Student: One arginine in this target catches my eye, because it sits in a strand with binder residues of both charges close by. The target is a PAS domain S-box protein from Chloroflexota, perhaps only one domain of it.
Target sequence: MNLHGKGQATEKSPYDASNELYQALFEQAADGIFIADAQGKYVEVNRCGCEMLGYTREEILALSMADLIPDEDVPLELDTLRASGTLLKERRLRCKDGRLLPVEISARVATASIRVTRIATCD
The binder is a minibinder of 90 residues.
Starting design: MLFIILLSPPSPEAGEAEEEARRAAENATERIPVRYRSRETGEEREVVFAKDARGRLYPDPGPDDDLRERYRDARARYREALGDLLSAFL

Backbone model:
């Protein structure tokens, strides 16, 4: 019942285990998932993100979004992302071994961090 | 304020998208429906994640005939759902 995504049950829905759903979505997605702060510094990365780029988690957390953009490519425009709230773009990112990996980047602003923080703490 | 960033391989060719969708469907050992609220519209929506034997979650295009177009739609819904779900829990 819980992993069936049914919110219509009279009992607590699968979404009541929402921290487990977050952990599964974050760590198990086949896409790389990165979380960055307002300055673009990485604060989290999932396993796929590390594997795609060849960095460890600790290495990613020492980097910012700009560090992965090749010097000759157009710089990130974080102000544009902040204003529009979303971004979908194809870019090349620098892997640890120096390869440039073509990727599709879907980025968005997260505005509900207070709620997620409480759920993680309580569980 | 945080940014959520999803990185995917580019999908440059239609044939590759269809083959990727077929492979994902063949490898799936579990399908997980998840309800979420669209940030853009406020509408309650449902997305289905396919899960393989390694535990990785993929877009599920469903069983219908036009896998190429449906896989593109599934990727778009997958991306929207991940962003909205992660945003709700960050």
């Amino acid at each position: 019942m819980n992993l069936h995504g049914k919110g219509q049950a009279t009992e607590k829905s699968p979404y009541d285990a929402s921290n487990e759903l977050y952990q599964a979505l974050f760590e198990q997605a086949a896409d790389g998932i990165f979380i960055a702060d307002a300055q673009g510094k990485y604060v989290e990365v999932n396993r796929c993100g590390c594997e795609m780029l060849g960095y460890t988690r600790e290495e990613i957390l020492a980097l910012s979004m700009a560090d992965l953009i090749p010097d000759e490519d157009v710089p990130l425009e974080l102000d544009t992302l902040r204003a529009s709230g979303t971004l979908l773009k194809e870019r090349r990112l620098r892997c640890k071994d120096g390869r440039l990996l073509p990727v599709e980047i879907s980025a968005r602003v997260a505005t509900a961090s207070i709620r997620v923080t409480r759920i993680a703490t309580c569980d | 304020m945080l940014f959520i960033i999803l990185l995917s391989p580019p999908s440059p060719e239609a044939g590759e998208a269809e083959e990727e969708a077929r492979r994902a469907a063949e490898n799936a050992t579990e399908r997980i429906p998840v309800r979420y609220r669209s940030r853009e519209t406020g509408e309650e929506r449902e997305v289905v994640f396919a899960k393989d034997a390694r535990g990785r979650l993929y877009p599920d295009p469903g069983p219908d005939d036009d896998l190429r177009e449906r896989y593109r739609d599934a990727r778009a819904r997958y991306r929207e759902a991940l962003g909205d779900l992660l945003s709700a829990f960050l």
The arginine is the target's Arg108. What meets it at the outset?

Tutor: Nothing here has been measured: the structures and the binding outcomes are all computed. In the starting model, the binder's Asp84, in helix 2, forms a salt bridge with the target's Arg108, while the binder's Arg39, in a loop, brings a like charge near it. The binder's first strand runs alongside, pairing backbone to backbone with target strand residues, and its Phe3, Ile5 and Leu7 pack against the target. Helix 2 adds Leu82, Leu85 and Leu86, which face the target's Leu25, Tyr22 and Phe26. We compare each candidate with the baseline, meaning the best design so far.

Student: The first candidate carries E16A, in helix 1 of the binder. What does it do?

Tutor: It is expected to make no real difference, so the baseline stays. Glu16 has no steady target contact, and neither does Ala16. The binder's Ser11 gains a hydrogen bond to the target's Glu104, but with no predicted benefit. Position 16 probably lies too far from the target to matter.

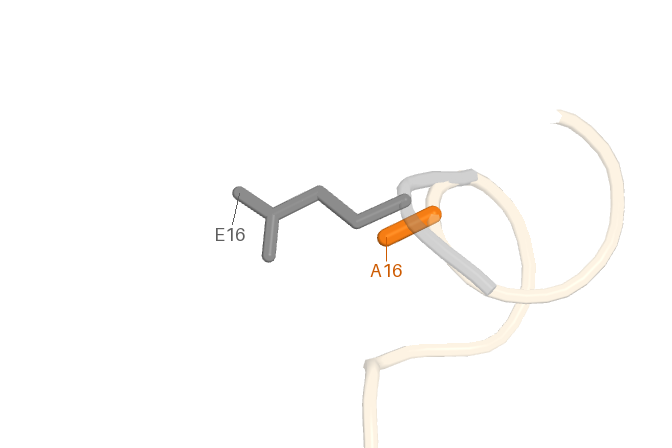
In this close-up of E16A the old side chain is gray and the new one orange, while target residues, which would be blue, are all too far away to be drawn. Dashes in these pictures mark polar contacts in a single prediction; a bond that most other predictions lack is treated as absent in the text.

Student: Next is R39M, right beside that arginine. Does removing the like charge matter?

Tutor: Predicted binding is about the same, and the baseline is kept. Arg39 sits near the target's Arg108 without a favorable contact, and Met39 only grazes it. The binder's Leu90 now packs on the target's Ala110. Any relief from repulsion seems too small to show.

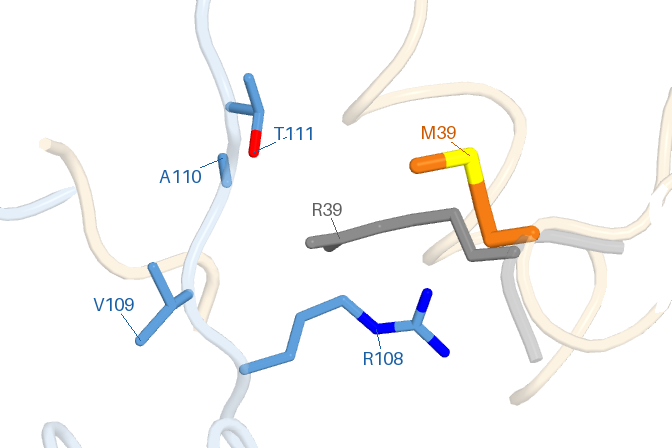
This close-up shows R39M near the target's Arg108, Val109, Ala110 and Thr111.

Student: Now three changes together: M1P at the start of the chain, P10A in the loop after the first strand, and A88P in the loop after helix 2.

Tutor: This candidate is predicted to bind better, and it becomes the baseline. Pro1 gives up Met1's backbone pairing with the target's Ala38 and its packing on Arg82, keeping only Val109. Ala10 still packs on the target's Pro102 and Val103 and adds a backbone hydrogen bond with Pro102. Pro88 makes only slight contact with Ala112 and Ile114. The new bond at position 10 may help, since alanine can make backbone hydrogen bonds that proline cannot, but the three changes came together and none can claim the credit.

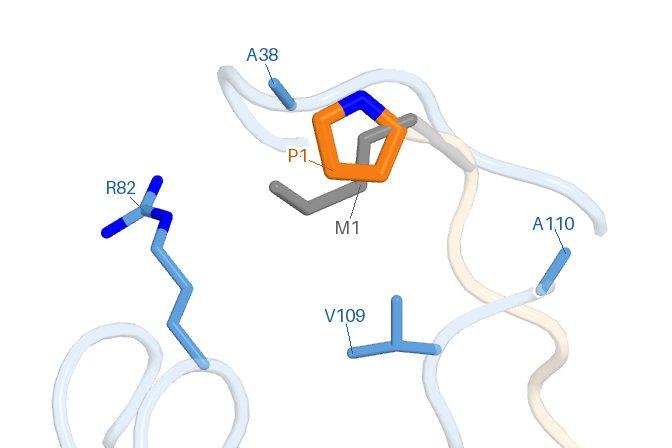
This close-up shows M1P near the target's Ala38, Arg82, Val109 and Ala110.

Student: The next candidate has R75N in helix 2, with F89E and L90I in the loop at the end of the chain.

Tutor: It is expected to hurt, so the baseline stands. In the baseline, Arg75 forms a salt bridge with the target's Asp31, Phe89 packs on Ser18, Asn19 and Tyr22, and Leu90 packs on Tyr22, Ile35 and Ala110. Asn75 and Glu89 touch nothing steadily, and Ile90 merely brushes Arg115. Losing a charge pair and greasy packing together fits the result, though the share of each change is unknown.

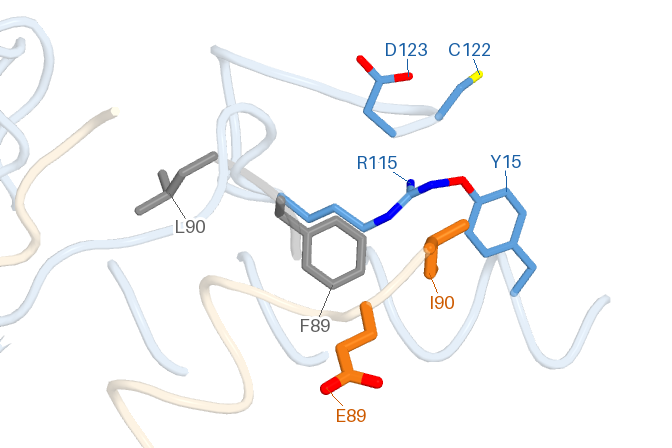
This close-up shows L90I and F89E, with the old binder laid onto the new pose, near the target's Tyr15, Arg115, Cys122 and Asp123.

Student: What about L57E, in the binder's fourth strand?

Tutor: Predicted binding is far weaker, and the baseline doesn't move. Leu57 packs on the target's Leu25 and Gln28 while its backbone pairs with Gln28 and Ala30. Glu57 keeps the backbone pairing and gains a salt bridge with Arg118, but loses the packing. The likely reason is that a charged side chain is a poor partner for Leu25. Nearby, the binder's Tyr78 also loses its contacts with the target's Ala30 and Asp31.

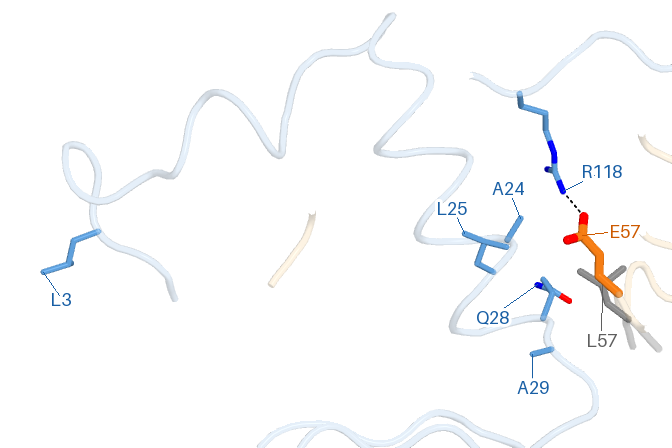
This close-up shows L57E near the target's Leu3, Ala24, Leu25, Gln28, Ala29 and Arg118.

Student: Then G83H, in helix 2, close to Arg108 again.

Tutor: This one is expected to help, and it is the new baseline. Gly83 hardly reaches the target's Arg108. His83 hydrogen-bonds to Ser106, to both its backbone and its side chain, and packs on Ala107 and Arg108. A polar ring probably suits this spot because it can do both jobs at once. The backbone hydrogen bond from the binder's Glu80 to Arg108 is lost along the way.

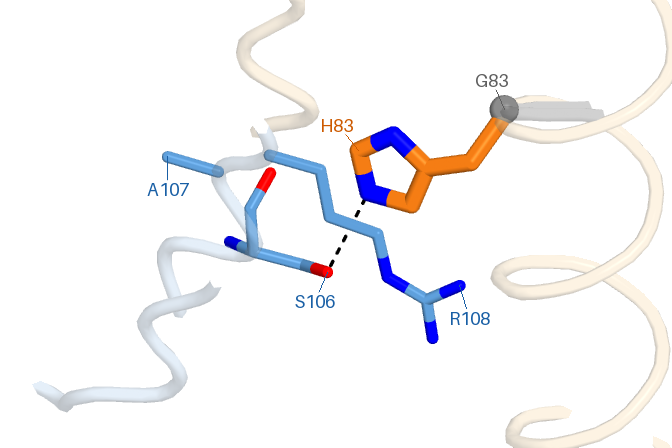
This close-up shows G83H near the target's Ser106, Ala107 and Arg108.

Student: Next comes S8I, near the end of the first strand.

Tutor: It is predicted to bind worse, and the baseline remains. Ser8 pairs backbone to backbone with the target's Glu104, and Ile8 does the same, so that pairing can't explain the drop. Isoleucine's larger, greasy side chain finds no new partner and may fit poorly there. In helix 2, the binder's Arg79 and Leu82 also lose packing on the target's Leu88 and Leu25.

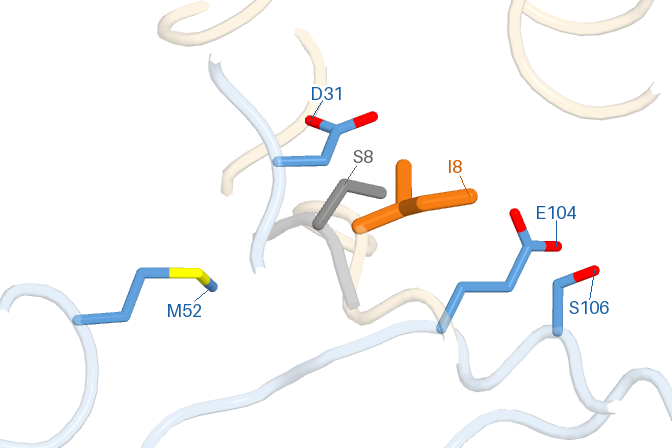
This close-up shows S8I near the target's Asp31, Met52, Glu104 and Ser106.

Student: Another trio, all in helix 2: H83E, L85Y and S87L. Could a negative charge facing Arg108 do well?

Tutor: Predicted binding is much weaker, so the baseline holds. Glu83 does form a salt bridge with the target's Arg108, but the hydrogen bonds to Ser106 and the packing on Ala107 disappear. Tyr85 still packs on Leu25 and adds Leu21. Leu87 packs on Ala110 in place of Ser87's hydrogen bond to the backbone of Thr111. The lost Ser106 bonds are one possible reason, but this candidate can't tell us which change does the damage.

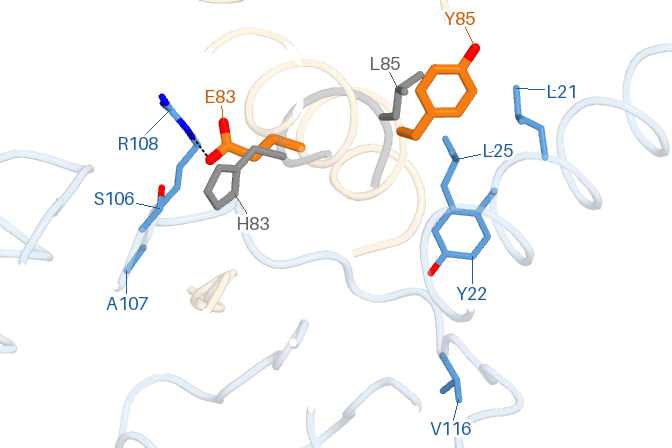
This close-up shows H83E and L85Y near the target's Leu21, Tyr22, Leu25, Ser106, Ala107, Arg108 and Val116.

Student: R39A returns to the loop position, this time with almost no side chain.

Tutor: No clear change is predicted, and the baseline stays put. By now Arg39 hydrogen-bonds to the target's Val109 backbone and to Thr111, and packs on Thr111. Ala39 has no steady contact, yet little seems lost. The binder's Ser87 picks up a hydrogen bond to Thr111, which may partly compensate.

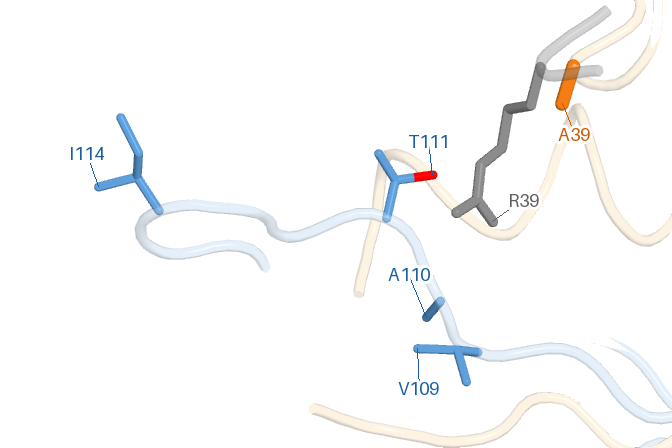
This close-up shows R39A near the target's Val109, Ala110, Thr111 and Ile114.

Student: L6F puts an aromatic ring in the middle of the first strand. How does that go?

Tutor: It is expected to hurt, and the baseline is kept. Phe6 holds the same contacts as Leu6: packing on the target's Ile33 and backbone pairing with Ser106. The contacts at this position therefore don't explain the result. The ring's extra size may be hard to accommodate. Elsewhere, the binder's Pro1 loses its packing on the target's Val109, while Arg79 gains a salt bridge with Asp31.

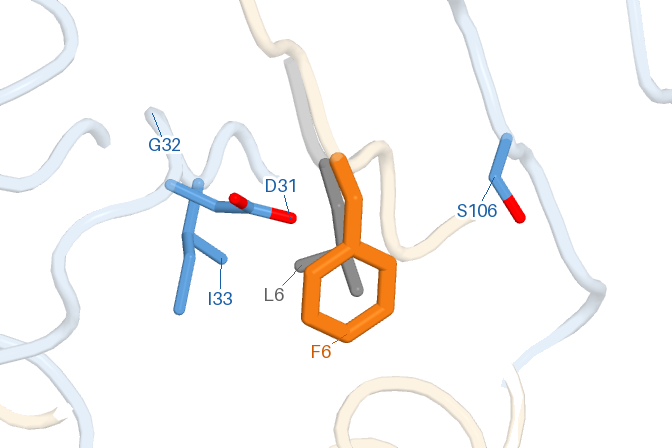
This close-up shows L6F near the target's Asp31, Gly32, Ile33 and Ser106.

Student: The next candidate combines A10P, R39A and P88A, so two of the earlier changes are undone.

Tutor: Predicted binding is weaker, and the baseline survives. Pro10 still packs on the target's Pro102 and Val103 but loses the backbone hydrogen bond with Pro102, as proline's chemistry would suggest. Ala39 loses Arg39's contacts, though R39A alone made no clear difference. Ala88 barely meets Ile114, much like Pro88. Suspicion leans toward position 10, but the combination doesn't prove it.

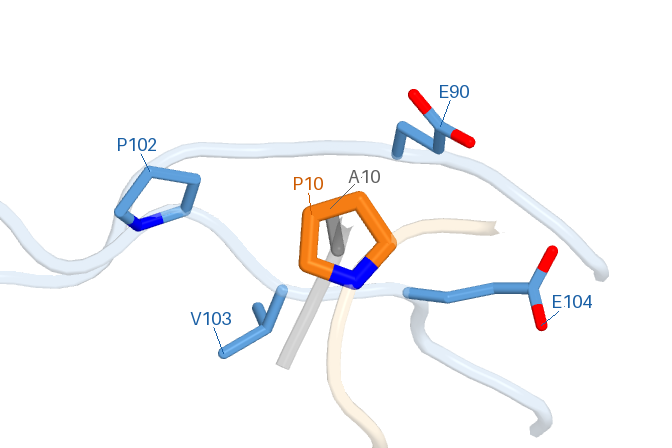
This close-up shows A10P near the target's Glu90, Pro102, Val103 and Glu104.

Student: Now L2Q near the chain start, K51R in the third strand and L82V in helix 2.

Tutor: This candidate is predicted to bind worse, leaving the baseline as it was. Gln2 keeps its backbone pairing with the target's Ala110 and its packing on Ile35, but loses Asp37. Arg51 gains a hydrogen bond to Gln28. Val82 only skims Leu25 and Ile33, where Leu82 packs on Leu25 and Ala29. Valine's shorter side chain may fill the space less well, but the three effects can't be separated.

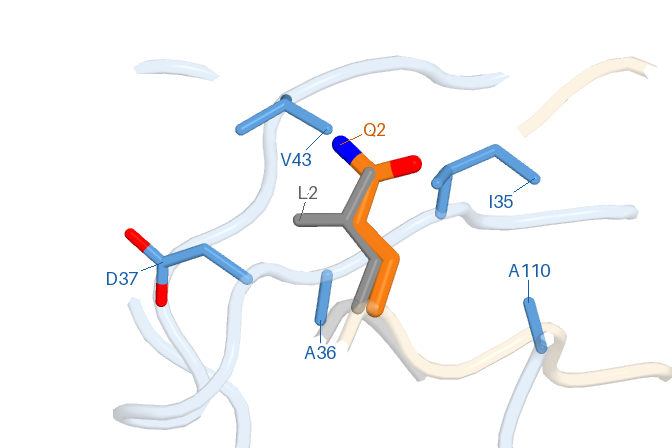
This close-up shows L2Q near the target's Ile35, Ala36, Asp37, Val43 and Ala110.

Student: And I4F in the first strand, E46W in the third strand and L90M at the chain's end?

Tutor: Together they are expected to hurt, so the baseline is unchanged. Phe4 keeps its backbone pairing with the target's Arg108 but packs on Ile33 instead of Ile35 and Ala110. Trp46 touches the target no more than Glu46 does. Met90 holds on to Ile35 and loses Tyr22 and Ala110. The reduced greasy packing at 4 and 90 may contribute, without showing which matters more.

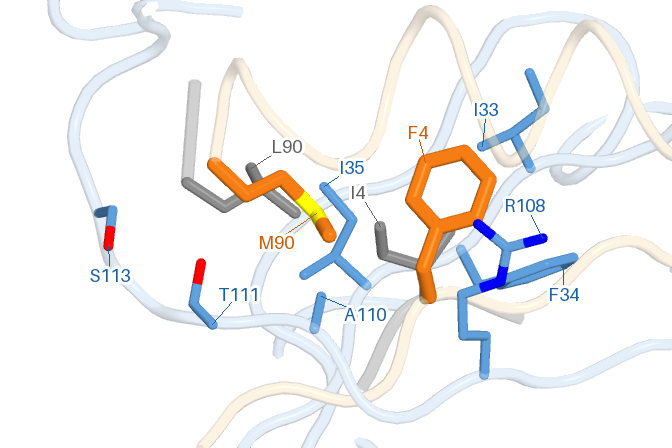
This close-up shows I4F and L90M near the target's Ile33, Phe34, Ile35, Arg108, Ala110, Thr111 and Ser113.

Student: Here is H83E by itself. That should separate it from the earlier trio.

Tutor: It does: predicted binding is far weaker from this single change, and the baseline stays. Glu83 forms the salt bridge with the target's Arg108 and keeps a hydrogen bond to Ser106's side chain. It loses the bond to Ser106's backbone and the packing on Ala107. An added charge pair evidently doesn't make up for replacing histidine in these predictions, though the contacts hardly account for so large a drop.

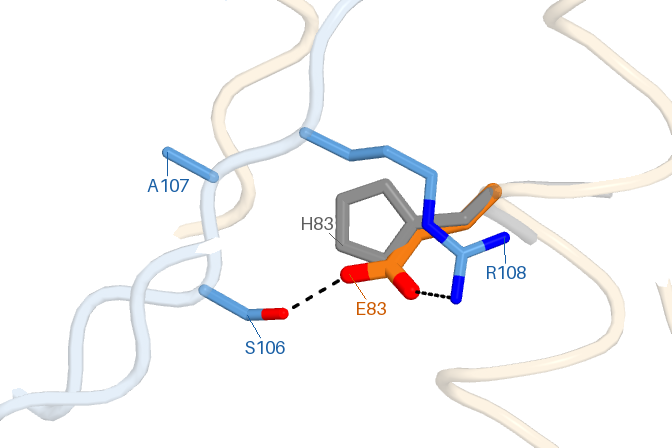
This close-up shows H83E near the target's Ser106, Ala107 and Arg108.

Student: What if position 83 is polar but uncharged? H83Q arrives with E30S in the second strand and L90T at the chain's end.

Tutor: The candidate is predicted to bind worse, and the baseline carries on. Gln83 keeps the hydrogen bond to the target's Ser106 backbone and the packing on Arg108, but loses the Ser106 side chain and Ala107. Position 30 has no steady contact before or after. Thr90 loses all of Leu90's packing, and the neighboring Phe89 lets go of Ser18 and Tyr22. Threonine is smaller and more polar than leucine, which may matter, but the blame is shared.

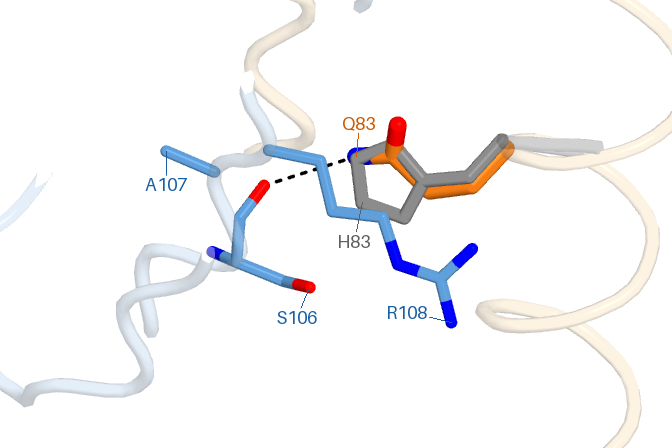
This close-up shows H83Q near the target's Ser106, Ala107 and Arg108.

Student: S11G is a small change in the loop after the first strand. Does it register?

Tutor: Yes, predicted binding is stronger, and this candidate becomes the baseline. Ser11 has no steady target contact, and Gly11 only grazes the target's Pro102. Arg39 even loses its packing on Thr111. The contacts don't really explain the gain; glycine's smaller size may ease the fit beside Pro102.

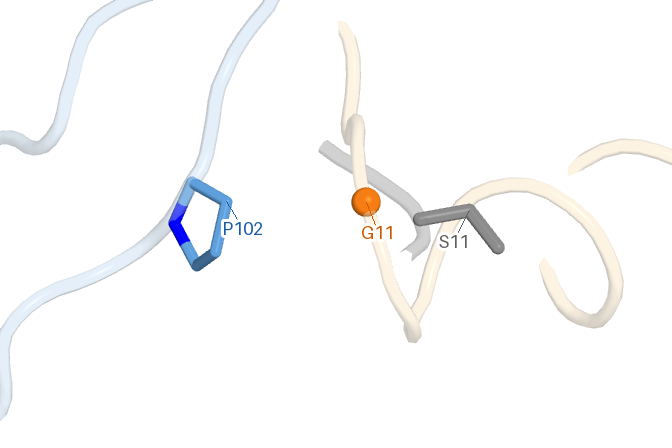
This close-up shows S11G near the target's Pro102.

Student: Next, S8A and A10P come with H83F, which keeps a ring at 83 but makes it greasy.

Tutor: It is expected to hurt badly, so the baseline stands. Ala8 keeps the backbone pairing with the target's Glu104. Pro10 loses the backbone bond with Pro102 and the packing on Glu104. Phe83 still packs on Ser106, Ala107 and Arg108 but can't replace histidine's side-chain hydrogen bonds. The binder's Asp84 also loses its salt bridge with Arg108, while Glu80 gains one. No single change can be blamed.

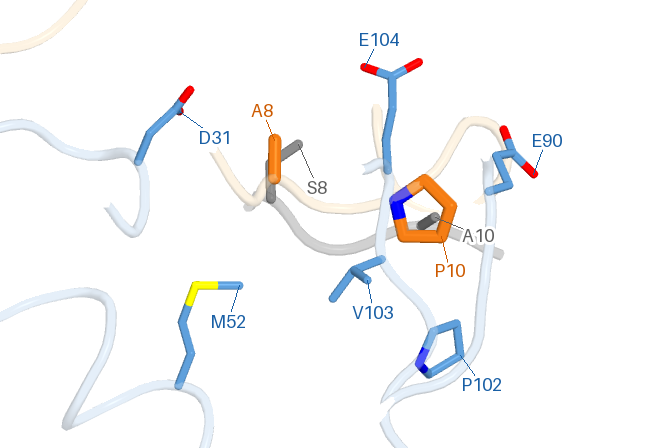
This close-up shows A10P and S8A near the target's Asp31, Met52, Glu90, Pro102, Val103 and Glu104.

Student: E69R reverses a charge in helix 2. Is that felt at the interface?

Tutor: Predicted binding is essentially level, and the baseline remains. Neither Glu69 nor Arg69 has a steady target contact. The binder's Arg56 gains packing on the target's Ala29, with no clear effect. Even a full charge reversal seems to count for little this far from the target.

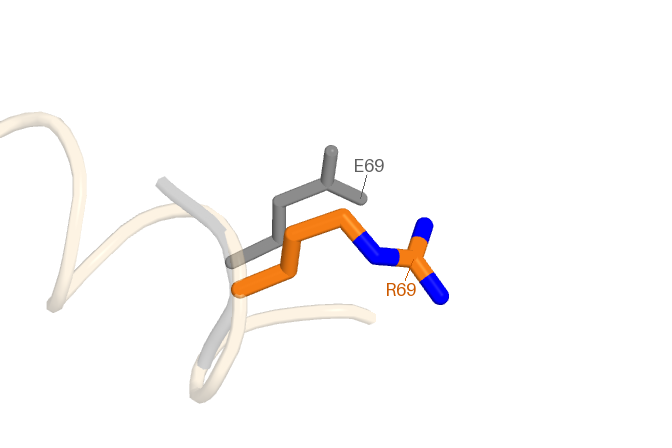
This close-up shows E69R, with no target residue near enough to be drawn.

Student: Then I5M in the first strand, F49V in the third strand and L86F in helix 2.

Tutor: This candidate is predicted to bind worse, and the baseline is retained. Met5 keeps its pairing with the target's Phe34 and even adds packing on Ile35, Ile105 and Ala107. Val49 still packs on Leu25. Phe86 trades Tyr22 and Ile33 for Leu25. Elsewhere, the binder's Ile4, Tyr78 and Leu82 each lose a contact. More contacts at position 5 don't rescue the whole, and the cause stays open.

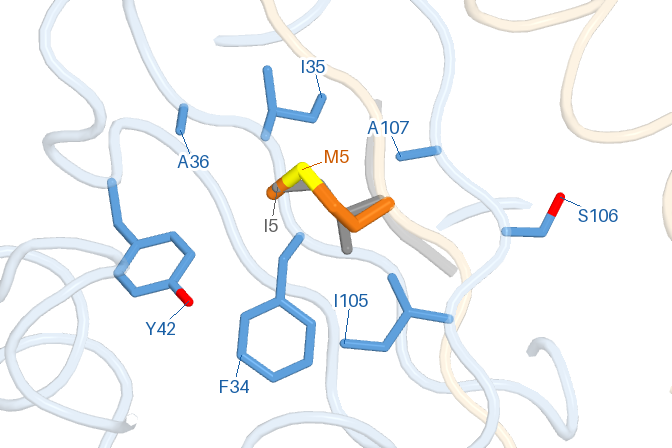
This close-up shows I5M near the target's Phe34, Ile35, Ala36, Tyr42, Ile105, Ser106 and Ala107.

Student: So which design ends up best overall?

Tutor: The one that gained S11G. It also carries M1P, P10A, A88P and G83H, and it is predicted to bind far better than the starting design, with a confidently modelled interface.
Final design: PLFIILLSPAGPEAGEAEEEARRAAENATERIPVRYRSRETGEEREVVFAKDARGRLYPDPGPDDDLRERYRDARARYREALHDLLSPFL

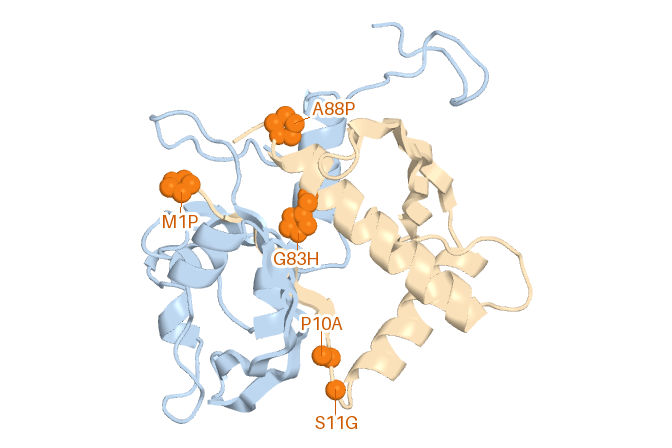
The whole final complex has the target in pale blue and the binder in pale orange, with side chains that differ from the start as orange spheres.

Student: What does this target want from a binder, then?

Tutor: The predictions favor a first strand that pairs with the target's strands on both sides, with greasy side chains of the right size. Leu6 is better left alone than made aromatic, and Ser8 better left small than made into isoleucine. Phe3, Ile5 and Leu7 supply much of the packing, although Phe3 and Leu7 were never varied and Ile5 changed only in a group.

On the other face, Leu57 should stay greasy against the target's Leu25; a charge there is expected to hurt badly. Leu82, Leu86 and Leu90 also pack on greasy target residues, and every candidate that altered them is predicted to bind worse, though always alongside other changes.

Position 83 favors histidine, which combines hydrogen bonds to the target's Ser106 with packing on Ala107 and Arg108. Glutamate is clearly disfavored, even with its salt bridge to Arg108. Glutamine and phenylalanine look unpromising, but were tried only in groups. Asp84 already offers Arg108 a negative charge.

Near the target's Pro102, glycine at 11 is favored, and alanine at 10 looks better than proline, with the doubt that position 10 never changed alone. Arg39 seems free to vary, and positions 16 and 69 matter little. Above all, avoid trading well-packed greasy side chains, or His83, for a new salt bridge: in these predictions, the extra charge pair doesn't repay the loss.